# Reshaping a minibinder's interface with MsrB

The starting design is a 69-residue minibinder that rests two helices against peptide methionine sulfoxide reductase MsrB, an enzyme that repairs oxidized methionine. All structures and binding outcomes here are computed rather than measured.

Target sequence: MTSAPIAGGDRVERTPEEWKEKLSPTQFQVARQGGTEAAFTGAYWNHKEDGMYHCVCCDAPLFSSSTKFESGTGWPSFWNGVTEGAIRTHEDRSHGMVRTEILCARCDAHLGHVFNDGPAPTGQRYCTNSASLDFKKKAIT

Starting design: QYLEGFSDEEKEIIRKYARILIPIVKKRIKELQAEHKKLSASDEKRRKYFNREIDMSWILNEFLHKLIQ

In silico complex, binder last:
């Protein structure tokens, strides 16, 4: 394409060096280099507070707590993104099989993968890394 | 990088068995996914079990591929 379409609004692009300065080593390895945190070790696999999960890199809202469910996997799971266009997908053919990678649509942070083995209403399981997310509590008014 | 500290001979042995295991793990992932599709939506215990087994098998698949790189 002659210019990249921007899904979900304005793009955020930074150099790897700029991301390393902002992110912890674990956050960088997962969100920028496509790593996966160990099961049951992240901040949010059993987290149940009401609020919004934002991209750790660019602070875009990605998942609402209202779509979070217990998958039993040791990673945070959601049955939908917060809005249409918040999550970009990419076919991941690495390692000899096909999965669907999920990324922040604004900055391409690696979030994890989405599977079709999730609950109603979507049947989807967005399996995410806590290291790519920053939880923000629902405001009390 | 995962194989630092092993001799060249030991590394080749490890890679040999990693290459043998890769198709076995791929088959298991497909079998787990097929079994999960058969489960009732109300069978939460088994659905959680299979989701965990699927995800852990993917981690093993990734590890084995890194060993042969």

The binder's first helix mainly leans on the target loop carrying Met97. Its second helix supplies most of the interface, laying Trp58 against the target's Phe115 and pairing Asp55 and Glu62 with the target's strand residues Arg125 and Arg99. Below, mutated residues always belong to the binder, and the partners they touch to the target.

## Trial 1: K30F and W58D

Lys30, on the first helix, touches Met97, while Trp58 lies against Met97, Arg99 and Phe115. The predicted outcome of mutating both is a large loss of engagement, with no reliable pose. Aspartate probably suits this greasy patch poorly, though the mutations are not separated.

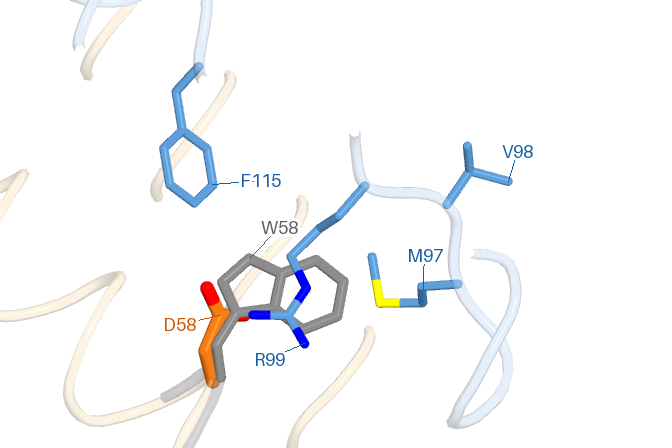
W58D overlaid on the earlier pose near Met97, Arg99 and Phe115, with the old side chain gray, the new one orange and target residues blue. Dashes in these pictures mark polar contacts in a single prediction; the text counts only contacts that most of the models share.

## Trial 2: D55P

Asp55 touches Thr73 and Trp75 and forms a salt bridge with Arg125. Relative to the running best, still the starting design, D55P greatly weakens the predicted association. No clear pose emerges, plausibly because proline both removes the charge and disrupts the helix.

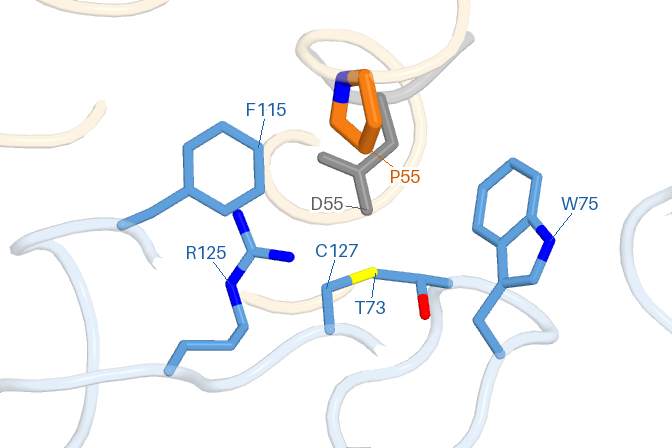
D55P beside the target's Thr73, Trp75 and Arg125.

## Trial 3: K26I, R52I, I59R and E62L

First-helix Lys26 touches Gly96 and Met97. On the second helix, Arg52 meets Phe40 and Thr73, Ile59 meets Thr36 and Trp75, and Glu62 meets His95 and Arg99. This variant is a far weaker predicted binder and cannot be placed reliably. Losing the Arg99 salt bridge while adding a positive charge nearby may contribute.

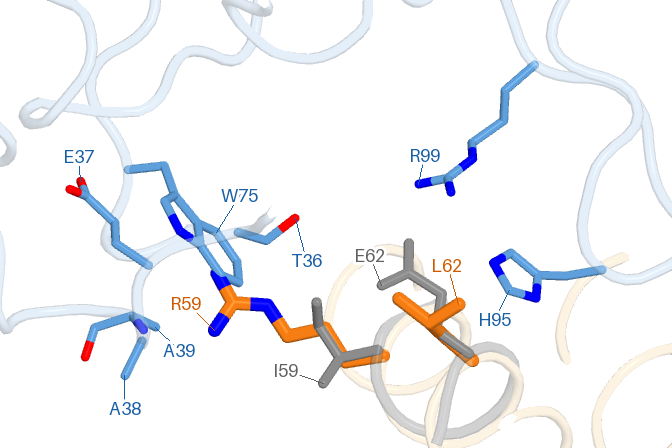
E62L and I59R overlaid on the earlier pose near the target's Thr36, Trp75 and Arg99.

## Trial 4: K26Q, H36N, W58L and N61L

Lys26 and Trp58 share Met97, first-helix His36 touches Asp117, and Asn61 hydrogen-bonds to the His95 backbone. The computed outcome is a large loss, with the pose uncertain. Leucine may be too small to replace tryptophan, but four simultaneous mutations obscure the cause.

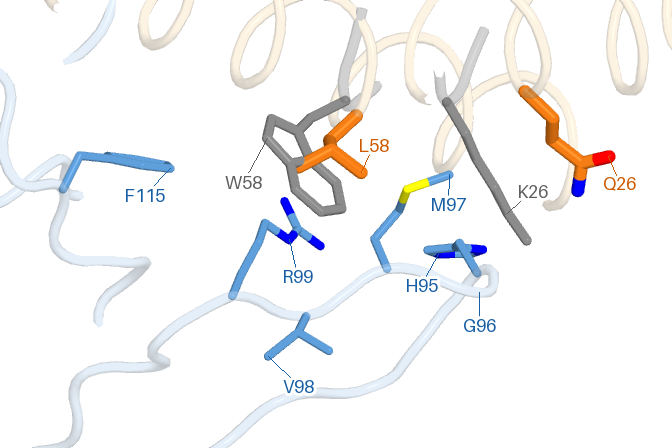
W58L and K26Q near the target's Gly96, Met97 and Phe115.

## Trial 5: R47N

Arg47, on the second helix, hydrogen-bonds to the backbone of Asp117 and Gly118. Compared with the running best, R47N weakens the modelled association. Asparagine holds no lasting contact, probably because it is too short to reach that loop.

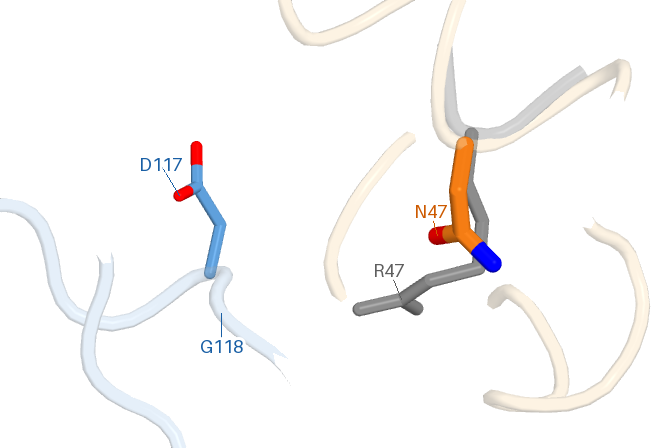
R47N beside the target's Asp117 and Gly118.

## Trial 6: N61L

Asn61, late in the second helix, hydrogen-bonds to the His95 backbone. The N61L variant is a stronger predicted binder and becomes the running best. Leucine rests against His95, while the binder's His36 and Asn51 gain bonds to the Asp117 backbone and its Arg47 loses one. Nonpolar contact seems worth more here than the original hydrogen bond.

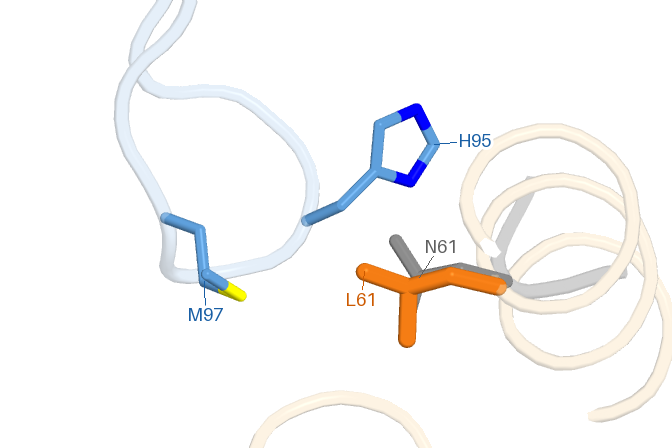
N61L beside the target's His95 and Met97.

## Trial 7: I54R

Ile54, midway along the second helix, only grazes Phe115, Asp117 and Arg125. The predicted result of I54R is a large loss, with no dependable pose. A long, positive side chain may crowd this spot and repel Arg125.

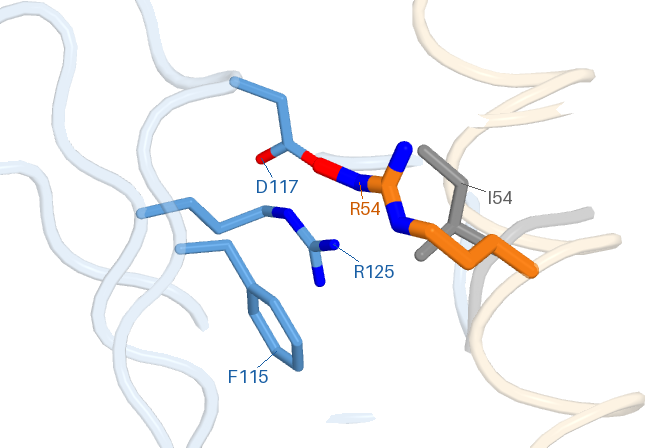
I54R near the target's Phe115, Asp117 and Arg125.

## Trial 8: K48R, N51S, R52M and I54P

Along the second helix, Lys48 touches Glu70 and Ser71, Asn51 bonds to Asp117 and touches Arg125, Arg52 meets Thr73, and Ile54 makes glancing contact. Together, these mutations sharply weaken the predicted association and leave the pose unresolved. A mid-helix proline is a likely culprit, though untested alone.

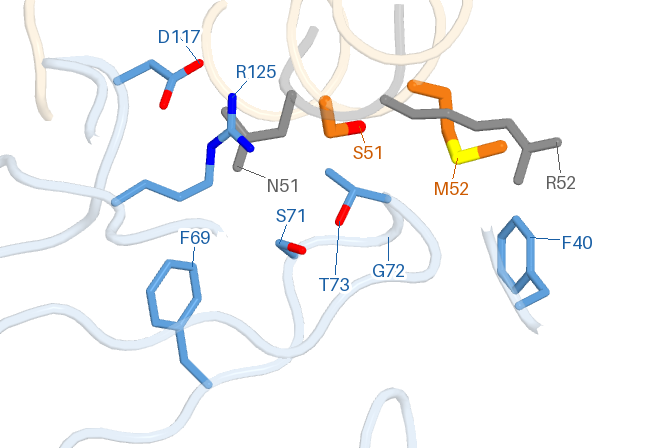
N51S and R52M near the target's Thr73, Asp117 and Arg125.

## Trial 9: H65F

His65, near the binder's end, rests against His95 and hydrogen-bonds to it. The H65F variant is predicted to bind about equally well and is not kept. Phenylalanine still touches His95, suggesting that ring contact can stand in for the hydrogen bond.

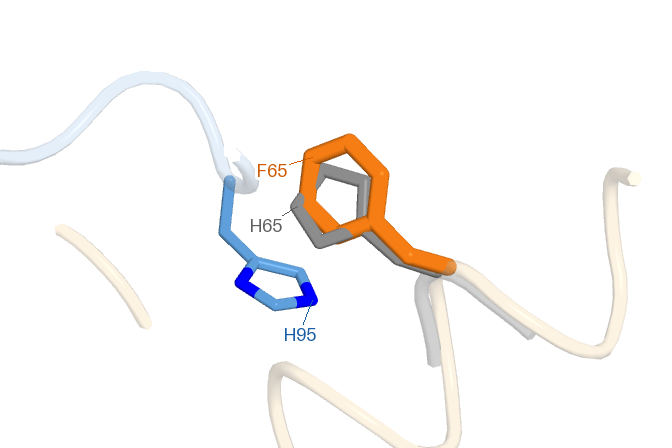
H65F beside the target's His95.

## Trial 10: I29N and E62K

First-helix Ile29 touches Met97, while Glu62 touches His95 and pairs with Arg99. The computed outcome is a large loss of engagement, without a trustworthy pose. Charge reversal beside Arg99 and lost hydrophobic contact with Met97 could both contribute.

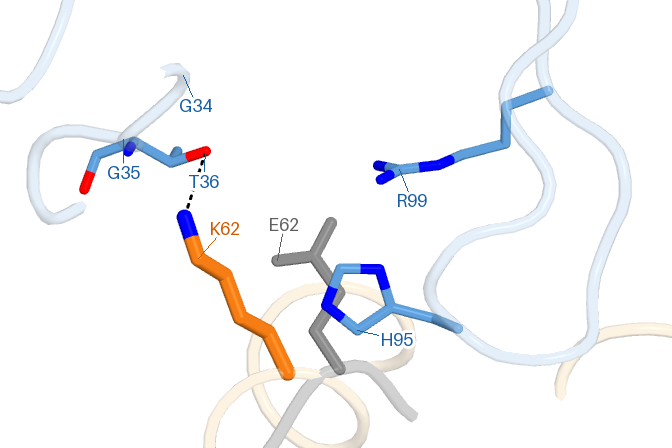
E62K near the target's Thr36, His95 and Arg99.

## Trial 11: N51W and W58E

Asn51 bonds to Asp117 and touches Arg125, while Trp58 covers Met97, Arg99 and Phe115. Relative to the running best, the pair greatly weakens the modelled association. Trp51 reaches several loop residues, and Glu58 forms a salt bridge with Arg99 but abandons Met97 and Phe115. The charge pair apparently cannot replace that hydrophobic cover.

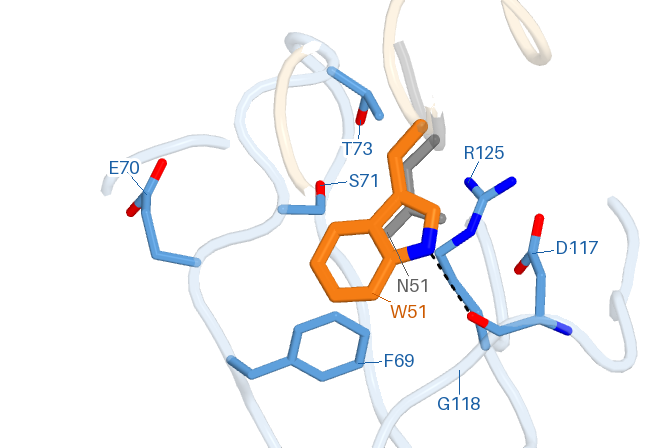
N51W among the target's Phe69, Ser71, Asp117 and Arg125.

## Trial 12: K26Q and N51W

Lys26 lies against Gly96 and Met97, and Asn51 against Asp117 and Arg125. This variant is a stronger predicted binder, and both mutations carry forward. Gln26 hydrogen-bonds to the His95 backbone. Trp51 keeps the bonds to Asp117 while spanning Phe69, Ser71, Gly118, Pro119 and Arg125. Filling the space between these loops probably helps, though Gln26 may share the credit. The result also points to W58E as the problem in trial 11.

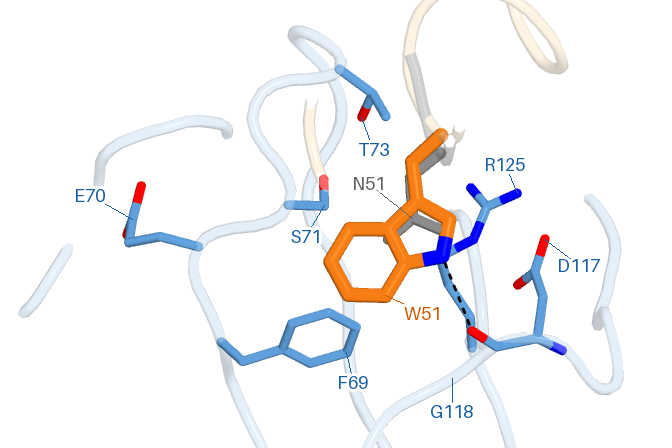
N51W near the target's Phe69, Asp117 and Gly118.

## Trial 13: W51E and H65L

Trp51 spans the Phe69 and Asp117 loops, and His65 touches His95. The predicted effect of replacing both is a large loss, with no settled pose. Glutamate likely sacrifices the broad ring contact and repels Asp117, while the part played by H65L is unknown.

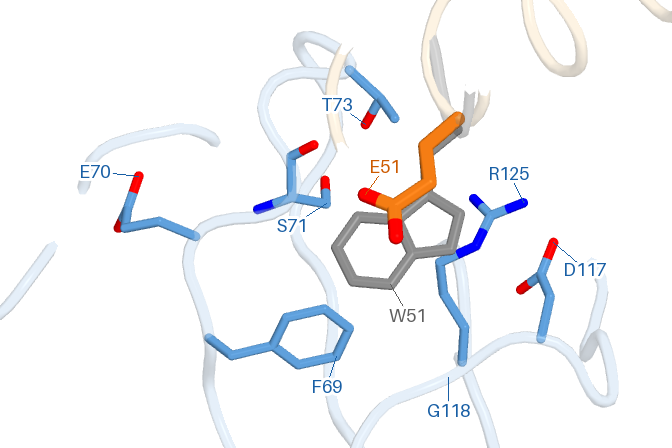
W51E overlaid on the earlier pose near the target's Phe69, Asp117 and Arg125.

## Trial 14: R52N and W58Q

Arg52 touches Thr73, and Trp58 covers Met97, Arg99 and Phe115. Against the running best, these mutations weaken the computed association. Asn52 merely brushes Gly72 and Thr73, and Gln58 keeps Met97 and Phe115 but loses Arg99. The binder's Gln26 and Ile29 also slip off Met97, suggesting a looser fit.

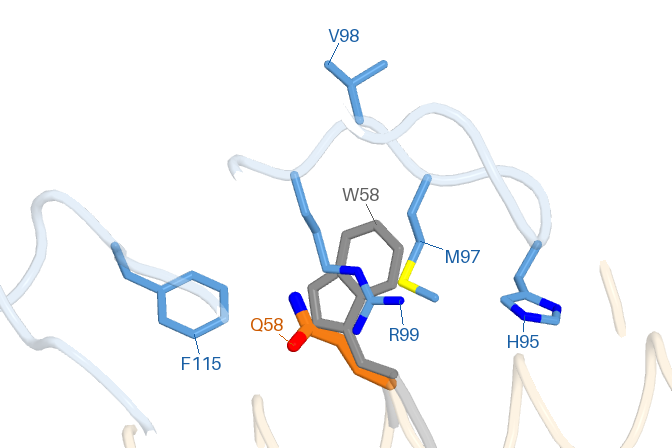
W58Q beside the target's Met97, Arg99 and Phe115.

## Trial 15: E4D, K16A, I59A and H65F

Loop residue Glu4 and first-helix Lys16 have no consistent partners. Ile59 touches Thr36 and Trp75, and His65 touches His95. The variant is a stronger predicted binder, so all four mutations join the running best.

Ala59 keeps Trp75, Phe65 keeps His95, and Asp4 and Ala16 stay off the interface. The binder's Arg52 regains Phe40, and its Glu62 gains a hydrogen bond to Thr36, perhaps because alanine makes room. H65F alone changed little earlier, but no single mutation can be credited.

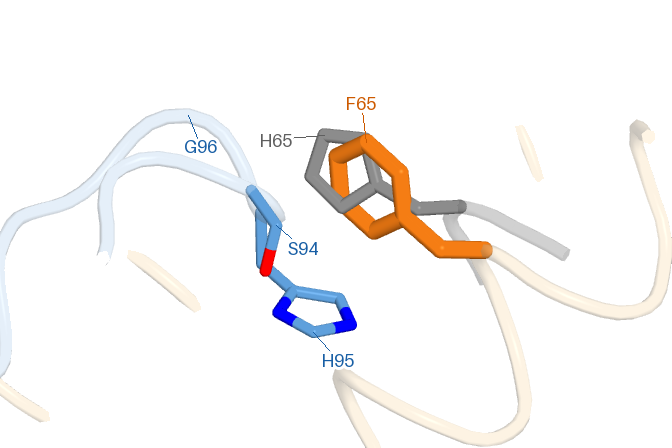
H65F beside the target's Ser94, His95 and Gly96.

## Trial 16: W58Y

Trp58 still lies across Met97, Arg99 and Phe115. The predicted outcome of W58Y is essentially no change, so tryptophan stays. Tyrosine reaches the same partners, suggesting that another large aromatic with a polar group can serve.

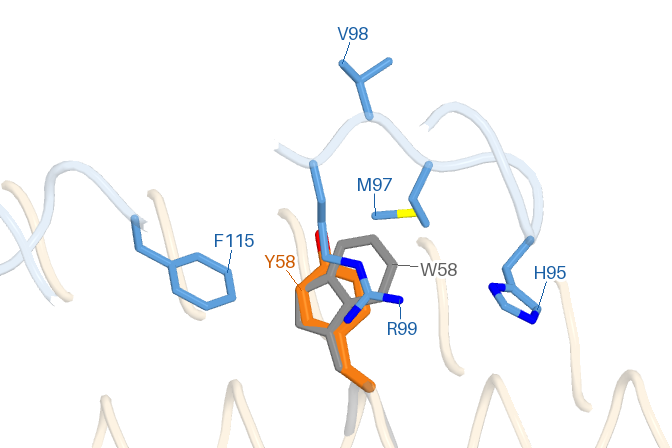
W58Y beside the target's Met97, Arg99 and Phe115.

## Trial 17: D55F and W58F

Asp55 pairs with Arg125 and touches Thr73 and Trp75, while Trp58 covers the Phe115 patch. Relative to the running best, the two phenylalanines greatly weaken the predicted association. Phe55 adds contact with Cys127 but loses the salt bridge, and Phe58 no longer reaches Phe115. The missing charge may matter most, consistent with trial 2, though either mutation could hurt.

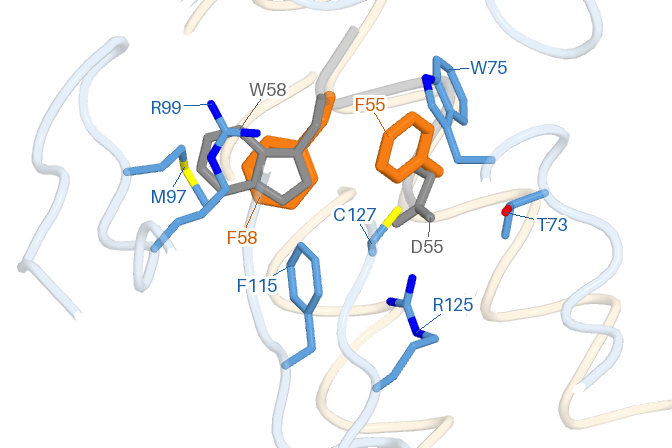
D55F and W58F near the target's Trp75, Phe115, Arg125 and Cys127.

## Trial 18: I54V and E62A

Ile54 skims Asp117 and Arg125, while Glu62 bonds to Thr36, touches His95 and pairs with Arg99. This variant is a weaker predicted binder and is set aside. Val54 remains a marginal contact and Ala62 only grazes His95, so losing glutamate's polar interactions is the likelier cause.

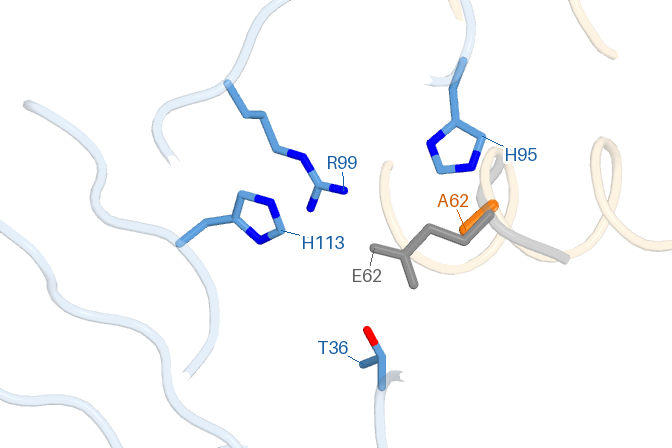
E62A near the target's Thr36, His95 and Arg99.

## What MsrB wants from a binder

The overall best design comes from trial 15 and carries E4D, K16A, K26Q, N51W, I59A, N61L and H65F. It is predicted to bind far better than the start, with a confidently modelled interface.

Final design: QYLDGFSDEEKEIIRAYARILIPIVQKRIKELQAEHKKLSASDEKRRKYFWREIDMSWALLEFLFKLIQ

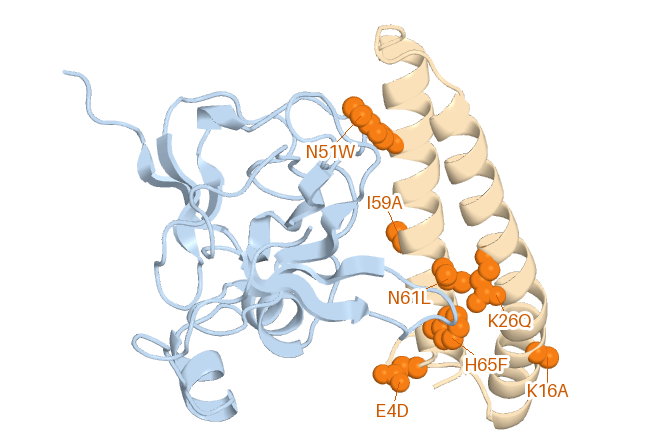
The final complex, with the target pale blue, the binder pale orange and side chains that differ from the start as orange spheres.

The predictions favor a second helix that combines large aromatics with well-placed charges. Tryptophan at binder position 51 spans the target's Phe69 and Asp117 loops, while tryptophan or tyrosine at 58 covers Met97, Arg99 and Phe115. Acidic residues at 55 and 62 complement the target's Arg125 and Arg99, and arginine at 47 reaches the backbone of Asp117 and Gly118.

Around this core, the target's His95 favors leucine at binder position 61 and accepts histidine or phenylalanine at 65. The best design also has a small side chain at 59, with its Gln26, Ile29 and Lys30 against the target's Met97, although none of these was tested alone.

The predictions argue against proline in the second helix, arginine at 54 and a short side chain at 47. Combined mutations also warn against acids at 51 or 58, and against giving up either salt bridge.